# Fitting a minibinder to Lipocalin 2

How should a small helical protein meet a surface where aromatic rings lie among charged and polar side chains? This site on Lipocalin 2, built mostly of strands and loops, poses that problem for an 80-residue minibinder. All structures and effects described here come from computational prediction rather than measurement.

Target: MPRGLLWLGFSLLGALQIQAQDATPNLIPAPSLLRVPLQPNFQDDQFQGKWYVVGLAGNAFSKEEQGKFKMYSTTYELKEDHSYNVTSILLKNQNCDYFIRTFVPSSQPGEFNLGNIKGYPNLKSYTVRVVTTNYNEFAVVFFKAVSQNQENFKITLYGRTKELTPELKEDFIRFTKSLGLTDDHILFPVPIDKCIDG

Starting binder: MKSFKEAMGEAALEAKRRGVKSYQEFLEFLRRKIEENGGDEELENVLIAALIFPDAFSYIYGAFDDEDAEEFLRRLRRRR

Here is the predicted structure of the unmutated complex.
């Protein structure tokens, strides 16, 4: 894949490679976890079940994609060892696609690491933090993945239903901006029925 | 510099040509490709992005089914 290579002399005259290309654009830096609140007294049993992804924000999203992302669901199932089996179901074209992973409790209740990180040897860390939730209506969850040369972070607004109040969405927006994101990094997926109601 | 969406789109197109049909298969395709290359910084970045942003993958793969993949990728490149 040509991302545009820089080399002296011959590439200056005829190549798209004069446009100096690298692996990633300038990304808003992931925030320190000190700036990310944690839900007090997190209740892992109450957090179980299906959540709809009502809002998305992250350093790689663009407002230009508003209306193009379809809502997906993520289901948390507590295992005997108190880790979660986490299943996301997404509509891909006409078919349901599944993303399955494990979140393993880390240093405090409501904070997790991605399980089986050994399958991704260049992934230094993958942290999940439940910022706030009332368990029966909404949740705000922070995700941060760090590799040797890239940091990505995402905040999700989860709803037990596909619609949340304007006030909750405004609170979500305000929180994401407190972490350095702008309106351009915030999306609200389009509600759908197929795949995600099952 | 290439956006994560452009890089993911290029990787997804190659994966689709190789018969990859699901998000889980795409992650495995990336892992194998990185290993075969003895490491690959760009594909590692795509993998990290895919782990956090499965929604972007679903969107890109869906677009390949609805329109000419070459035209879709040209649109992504022009938005830089």
């Amino acid at each position: 894949m040509p991302r545009g290579l820089l080399w002296l002399g011959f590439s200056l005259l005829g190549a798209l490679q004069i446009q100096a290309q690298d692996a990633t654009p300038n990304l808003i830096p992931a925030p320190s976890l000190l700036r990310v609140p944690l839900q007090p007294n997190f209740q892992d049993d109450q957090f179980q079940g299906k959540w709809y992804v009502v809002g998305l924000a992250g350093n790689a999203f663009s407002k230009e994609e508003q209306g193009k992302f379809k809502m997906y669901s993520t289901t948390y199932e507590l295992k005997e060892d108190h880790s979660y089996n986490v299943t996301s179901i997404l509509l891909k074209n006409q078919n349901c696609d599944y993303f399955i992973r494990t979140f393993v409790p880390s240093s405090q209740p409501g904070e997790f690491n991605l399980g089986n990180i050994k399958g991704y040897p260049n992934l230094k860390s993958y942290t999940v933090r439940v910022v706030t939730t009332n368990y029966n209506e909404f949740a705000v969850v922070f995700f941060k993945a760090v590799s040797q040369n890239q940091e990505n972070f995402k905040i999700t607004l989860y709803g037990r239903t596909k619609e949340l109040t304007p006030e909750l969405k405004e609170d979500f927006i305000r929180f994401t901006k407190s972490l350095g994101l702008t309106d351009d990094h915030i999306l609200f997926p389009v509600p759908i029925d197929k795949c995600i109601d099952g | 510099m290439k956006s994560f969406k452009e890089a993911m789109g290029e990787a997804a197109l190659e994966a689709k040509r190789r018969g990859v049909k699901s998000y889980q298969e795409f992650l495995e395709f990336l892992r194998r490709k990185i290993e075969e290359n003895g490491g690959d910084e760009e594909l590692e970045n795509v993998l990290i992005a895919a782990l956090i942003f499965p929604d972007a993958f679903s969107y890109i793969y869906g677009a390949f089914d609805d329109e000419d993949a070459e035209e879709f990728l040209r649109r992504l490149r022009r938005r830089r």

Each step edits the running best, initially the starting binder. Edits carry forward only when they improve on it.

## Step 1

Binder I48 rests against target L123 and S147, while binder D66 grazes target N93. Is the variant with I48->Q and D66->L predicted to be the better binder?

No, it is predicted worse. Q48 only brushes its partners, L66 has no lasting contact, and the binder shifts, losing contacts with target Y120 and E65. Looser packing at position 48 may contribute, but the edits cannot be separated.

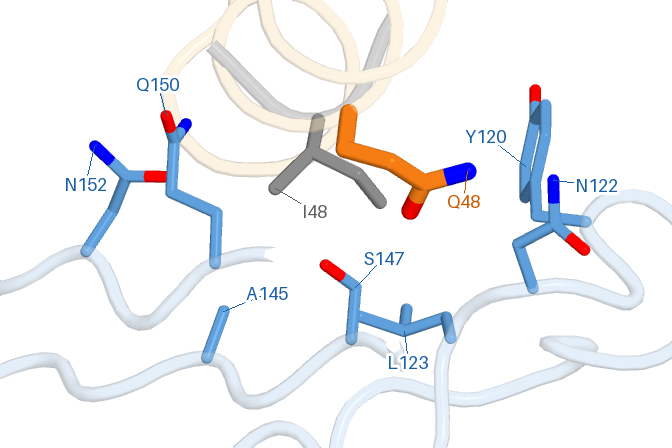
I48->Q near target L123, S147 and Q150, with the old side chain gray, the new one orange and target residues blue. The close-ups each come from a single predicted structure, whose polar contacts are dashed; only those that persist from model to model count as bonds in the text.

## Step 2

Binder L47 leans on target Y120, and binder F57 skims target K92 and D97. Suppose L47->V and F57->K were introduced. What would happen to binding?

It would probably weaken greatly. The binder cannot be placed reliably, so explanations are tentative: valine may fall short of Y120, or replacing a ring with a charge may unsettle the binder's fourth helix.

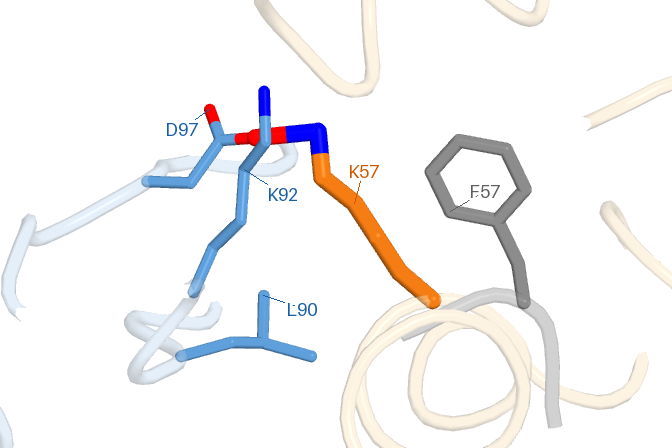
F57->K beside target L90, K92 and D97.

## Step 3

Binder K5 forms a salt bridge with target E65 and a hydrogen bond to the backbone of target A60. Binder E10 has no consistent partner. What is the likely effect of K5->S with E10->W?

Likely a loss in binding. The binder shifts, S5 merely grazes target W7, and W10 finds no partner. Losing lysine's reach and charge is a plausible cause, though the tryptophan may also matter.

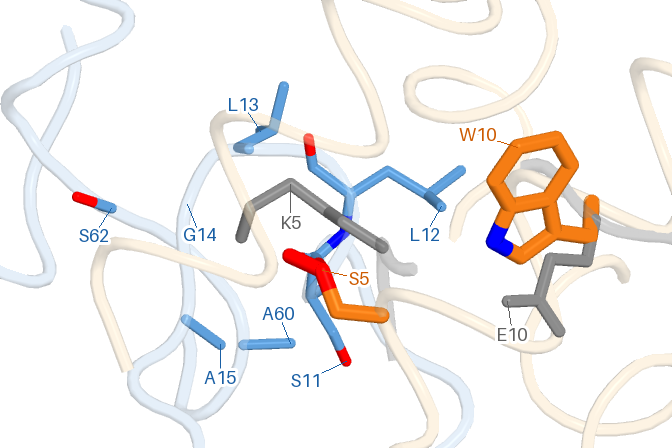
K5->S and E10->W, shown with target S11 through A15, A60 and S62.

## Step 4

R79, in the binder's last helix, forms a salt bridge with target E64. Could R79->E cost the binder some of its grip?

No, the predicted grip tightens, and E79 joins the running best. It sits near the like charge of target E64, which would normally repel it, so the contacts do not explain the gain.

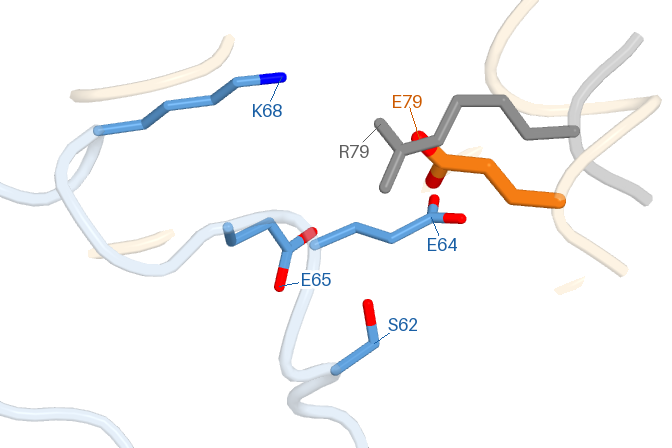
R79->E near target E64, E65 and K68.

## Step 5

Binder D65 hydrogen-bonds to target N93, and binder E79 lies near target E64. Is the variant with D65->E and E79->K predicted to bind better?

No, it is predicted worse. Binder E65 touches N93 without the hydrogen bond, K79 hardly reaches E64, and binder D55 loses its bond to target Y72. The lost bonds or the restored positive charge could be responsible.

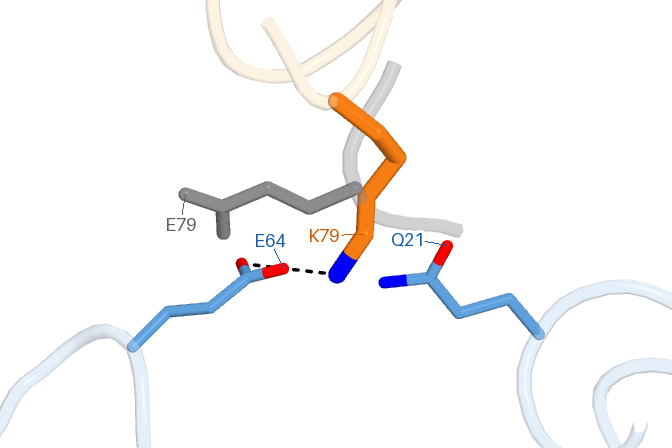
E79->K with target Q21 and E64.

## Step 6

Binder S22 brushes target K92 and D97, while binder Y59 lies against target E65, K68 and F69. What would S22->H with Y59->L do to binding?

It would probably weaken. Yet H22 gains a hydrogen bond to D97 and L59 keeps the same neighbours, so the contacts offer no clear cause. Perhaps leucine covers this patch less fully than a ring.

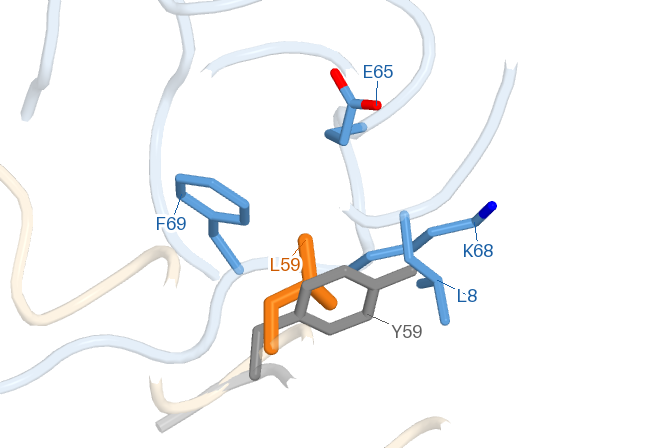
Y59->L beside target E65, K68 and F69.

## Step 7

Binder I52 nestles against target strand residues F143 to A145 and N152 to K154, its backbone hydrogen-bonded to K154. What is the likely effect of I52->W?

Likely a large loss in binding. No dependable bound arrangement emerges, suggesting that tryptophan is too bulky for this pocket.

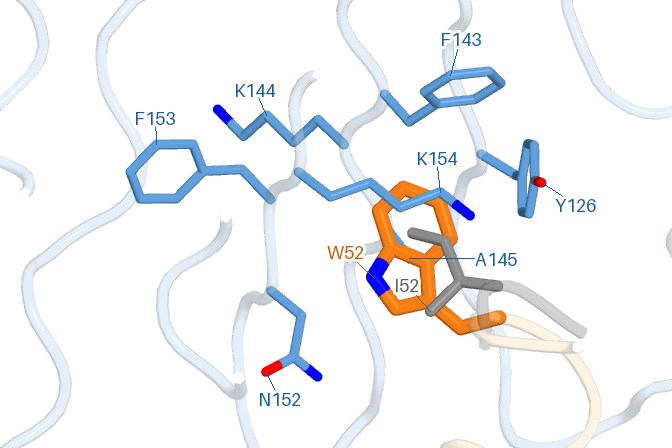
I52->W among target Y126, F143, A145, N152 and K154.

## Step 8

Binder E41 hydrogen-bonds to target N149, and binder Y59 covers target E65, K68 and F69. Could E41->A with Y59->L cost some grip?

Yes, the modelled grip loosens. A41 scarcely reaches N149, while L59 retains its neighbours. The lost bond may matter, although Y59->L, shared with step 6, is also a suspect.

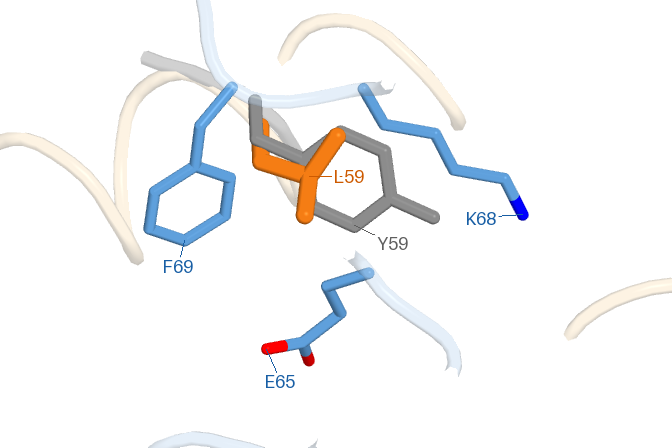
Y59->L against target E65, K68 and F69.

## Step 9

L47, in the binder's third helix, touches target Y120. Is the L47->Y variant predicted to be the better binder?

No, it is predicted worse. Y47 reaches target P121 as well as Y120, but the binder moves, gaining some hydrogen bonds while losing those from its E41 and D65 to target N149 and N93. The larger ring probably forces a poorer overall fit.

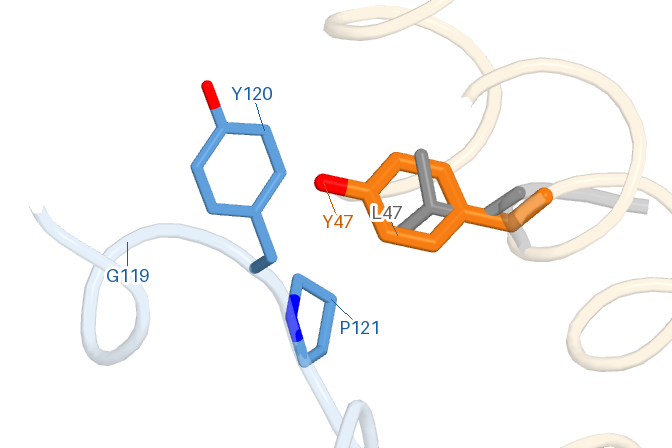
L47->Y beside target G119, Y120 and P121.

## Step 10

Binder M1 has no stable contact in the running best, and binder I52 fills the pocket by target F143 and A145. Suppose M1->R and I52->L were introduced. What would happen to binding?

Probably little change, so the running best stands. R1 remains unengaged, and binder E41 loses its bond to target N149. L52 keeps much of the packing and the backbone bond to target K154, and also touches target Y126. The pocket seems to accept another aliphatic residue of similar size.

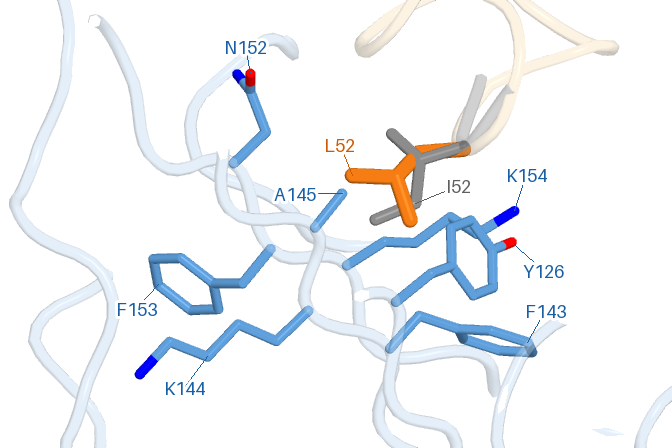
I52->L among target Y126, F143, A145, F153 and K154.

## Step 11

In the binder's fourth helix, A56 grazes target F69 and Y61 rests on target K92. What is the likely effect of A56->L with Y61->W?

Likely a large gain in binding, and both edits carry forward. Binder L56 lightly touches target A60, F61, E65 and F69, while W61 stays on K92. Elsewhere, contacts form with target Q150 and N122 as others with Y120 and S147 lapse. Leucine may fill spare room, and tryptophan may cover more of the lysine, but neither edit is tested alone.

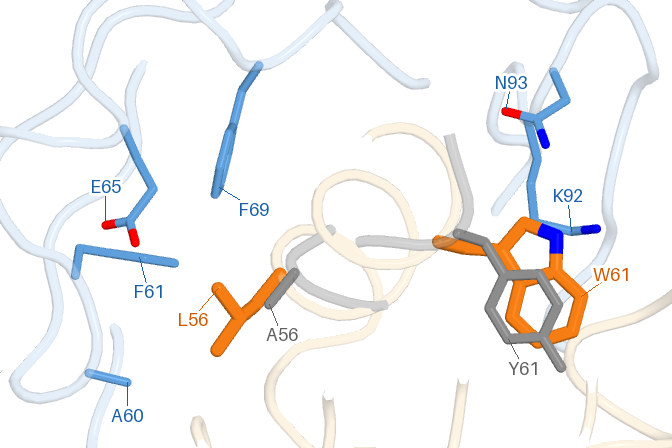
A56->L and Y61->W with target A60, F61, F69 and K92.

## Step 12

Binder Y59 still spans target E65, K68 and F69. Could Y59->D cost the binder some grip?

Yes, the predicted grip loosens sharply. Of those partners, D59 keeps only F69. Aspartate probably covers too little surface, and its charge may be unwelcome near target E65.

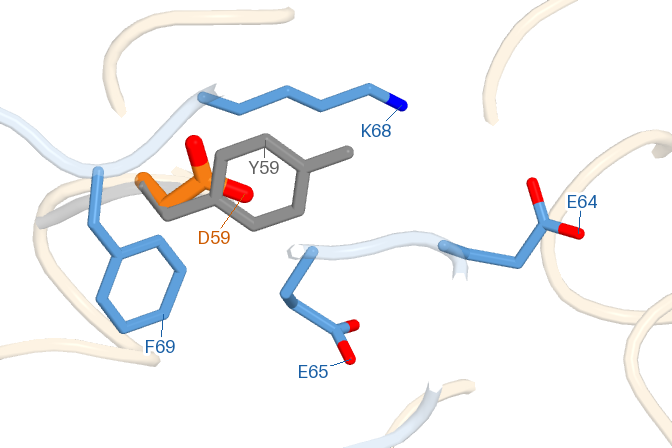
Y59->D near target E64, E65, K68 and F69.

## Step 13

Binder S22 skims target K92 and D97. Binder D55 contacts target L56, F61 and F69, hydrogen-bonds to Y72 and forms a salt bridge with K154. Is the variant with S22->D and D55->A predicted to bind better?

No, it is predicted comparable and is not kept. D22 approaches the like charge of D97, and A55 touches only F69 and Y72. Aspartate's polar bonds at position 55 may just repay the cost of burying its charge, or the edits may offset each other.

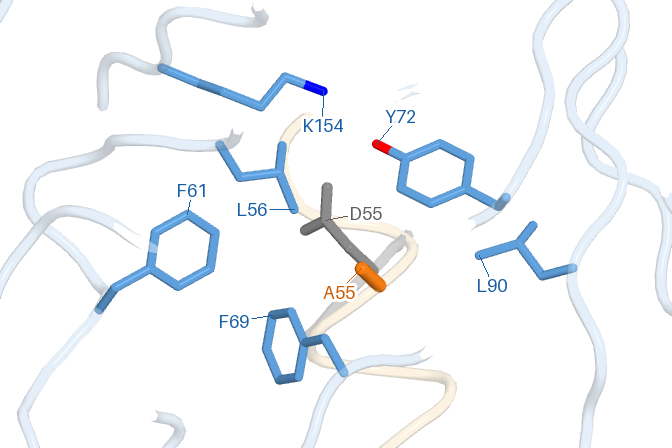
D55->A among target L56, F61, F69, Y72 and K154.

## Step 14

Binder F4 touches target L27, A60 and Q150, while binder F64 has no regular target partner. What would F4->I with F64->L do to binding?

It would likely improve, and both edits enter the running best. I4 keeps only Q150, and L64 remains unengaged. Binder K5 trades its bond to target A60 for one to S62 and settles against target E65. The first helix may sit better, though neither edit can claim the credit alone.

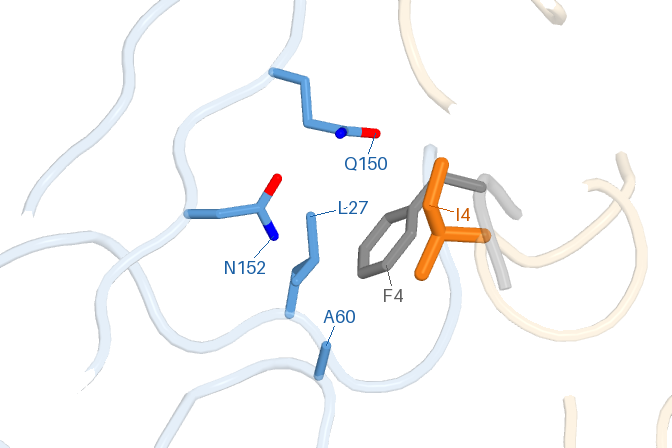
F4->I near target L27, A60, Q150 and N152.

## Step 15

Binder I48 lies against target L123 and S147. What is the likely effect of I48->R?

Likely no real change in binding, so I48 stays. R48 runs along target L123, A145 and V146 and hydrogen-bonds to S147, Q150 and N152, while binder N45 loses contact with Q150. The new bonds may only balance the cost of dehydrating and ordering arginine.

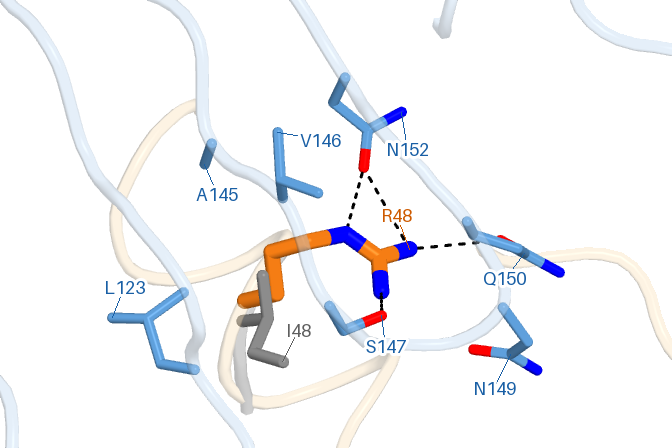
I48->R among target L123, A145, S147, Q150 and N152.

## What this target wants from a binder

The overall best comes from step 14 and carries F4->I, A56->L, Y61->W, F64->L and R79->E. It is predicted to bind far better than the start, with a confidently modelled interface.

Final binder: MKSIKEAMGEAALEAKRRGVKSYQEFLEFLRRKIEENGGDEELENVLIAALIFPDLFSYIWGALDDEDAEEFLRRLRRER

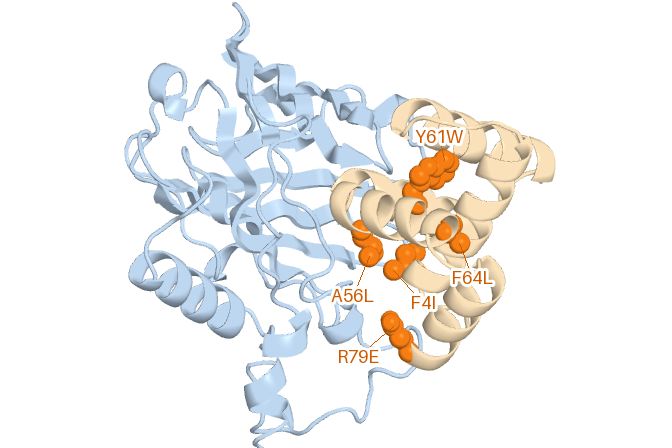
The final complex, with the target pale blue, the binder pale orange and side chains that differ from the start as orange spheres.

The predictions favor well-sized hydrophobic side chains along the binder's third and fourth helices: leucine at 47 against target Y120, isoleucine or leucine at 52 by target F143, and tyrosine at 59 over target K68 and F69. Binder L56 and W61 are strongly favored as a pair. Position 48 accepts isoleucine or arginine, both of which keep contact with target L123.

Around that core, they favor binder I4 together with L64, and glutamate at 79 despite its acidic neighbours. Binder K5, E41 and D65 appear worth keeping for their polar bonds, although each is changed only alongside another edit.

The predictions argue against tyrosine at 47, tryptophan at 52 and aspartate at 59. They also caution against judging by polar bonds alone, since adding or removing them can leave expected binding unchanged.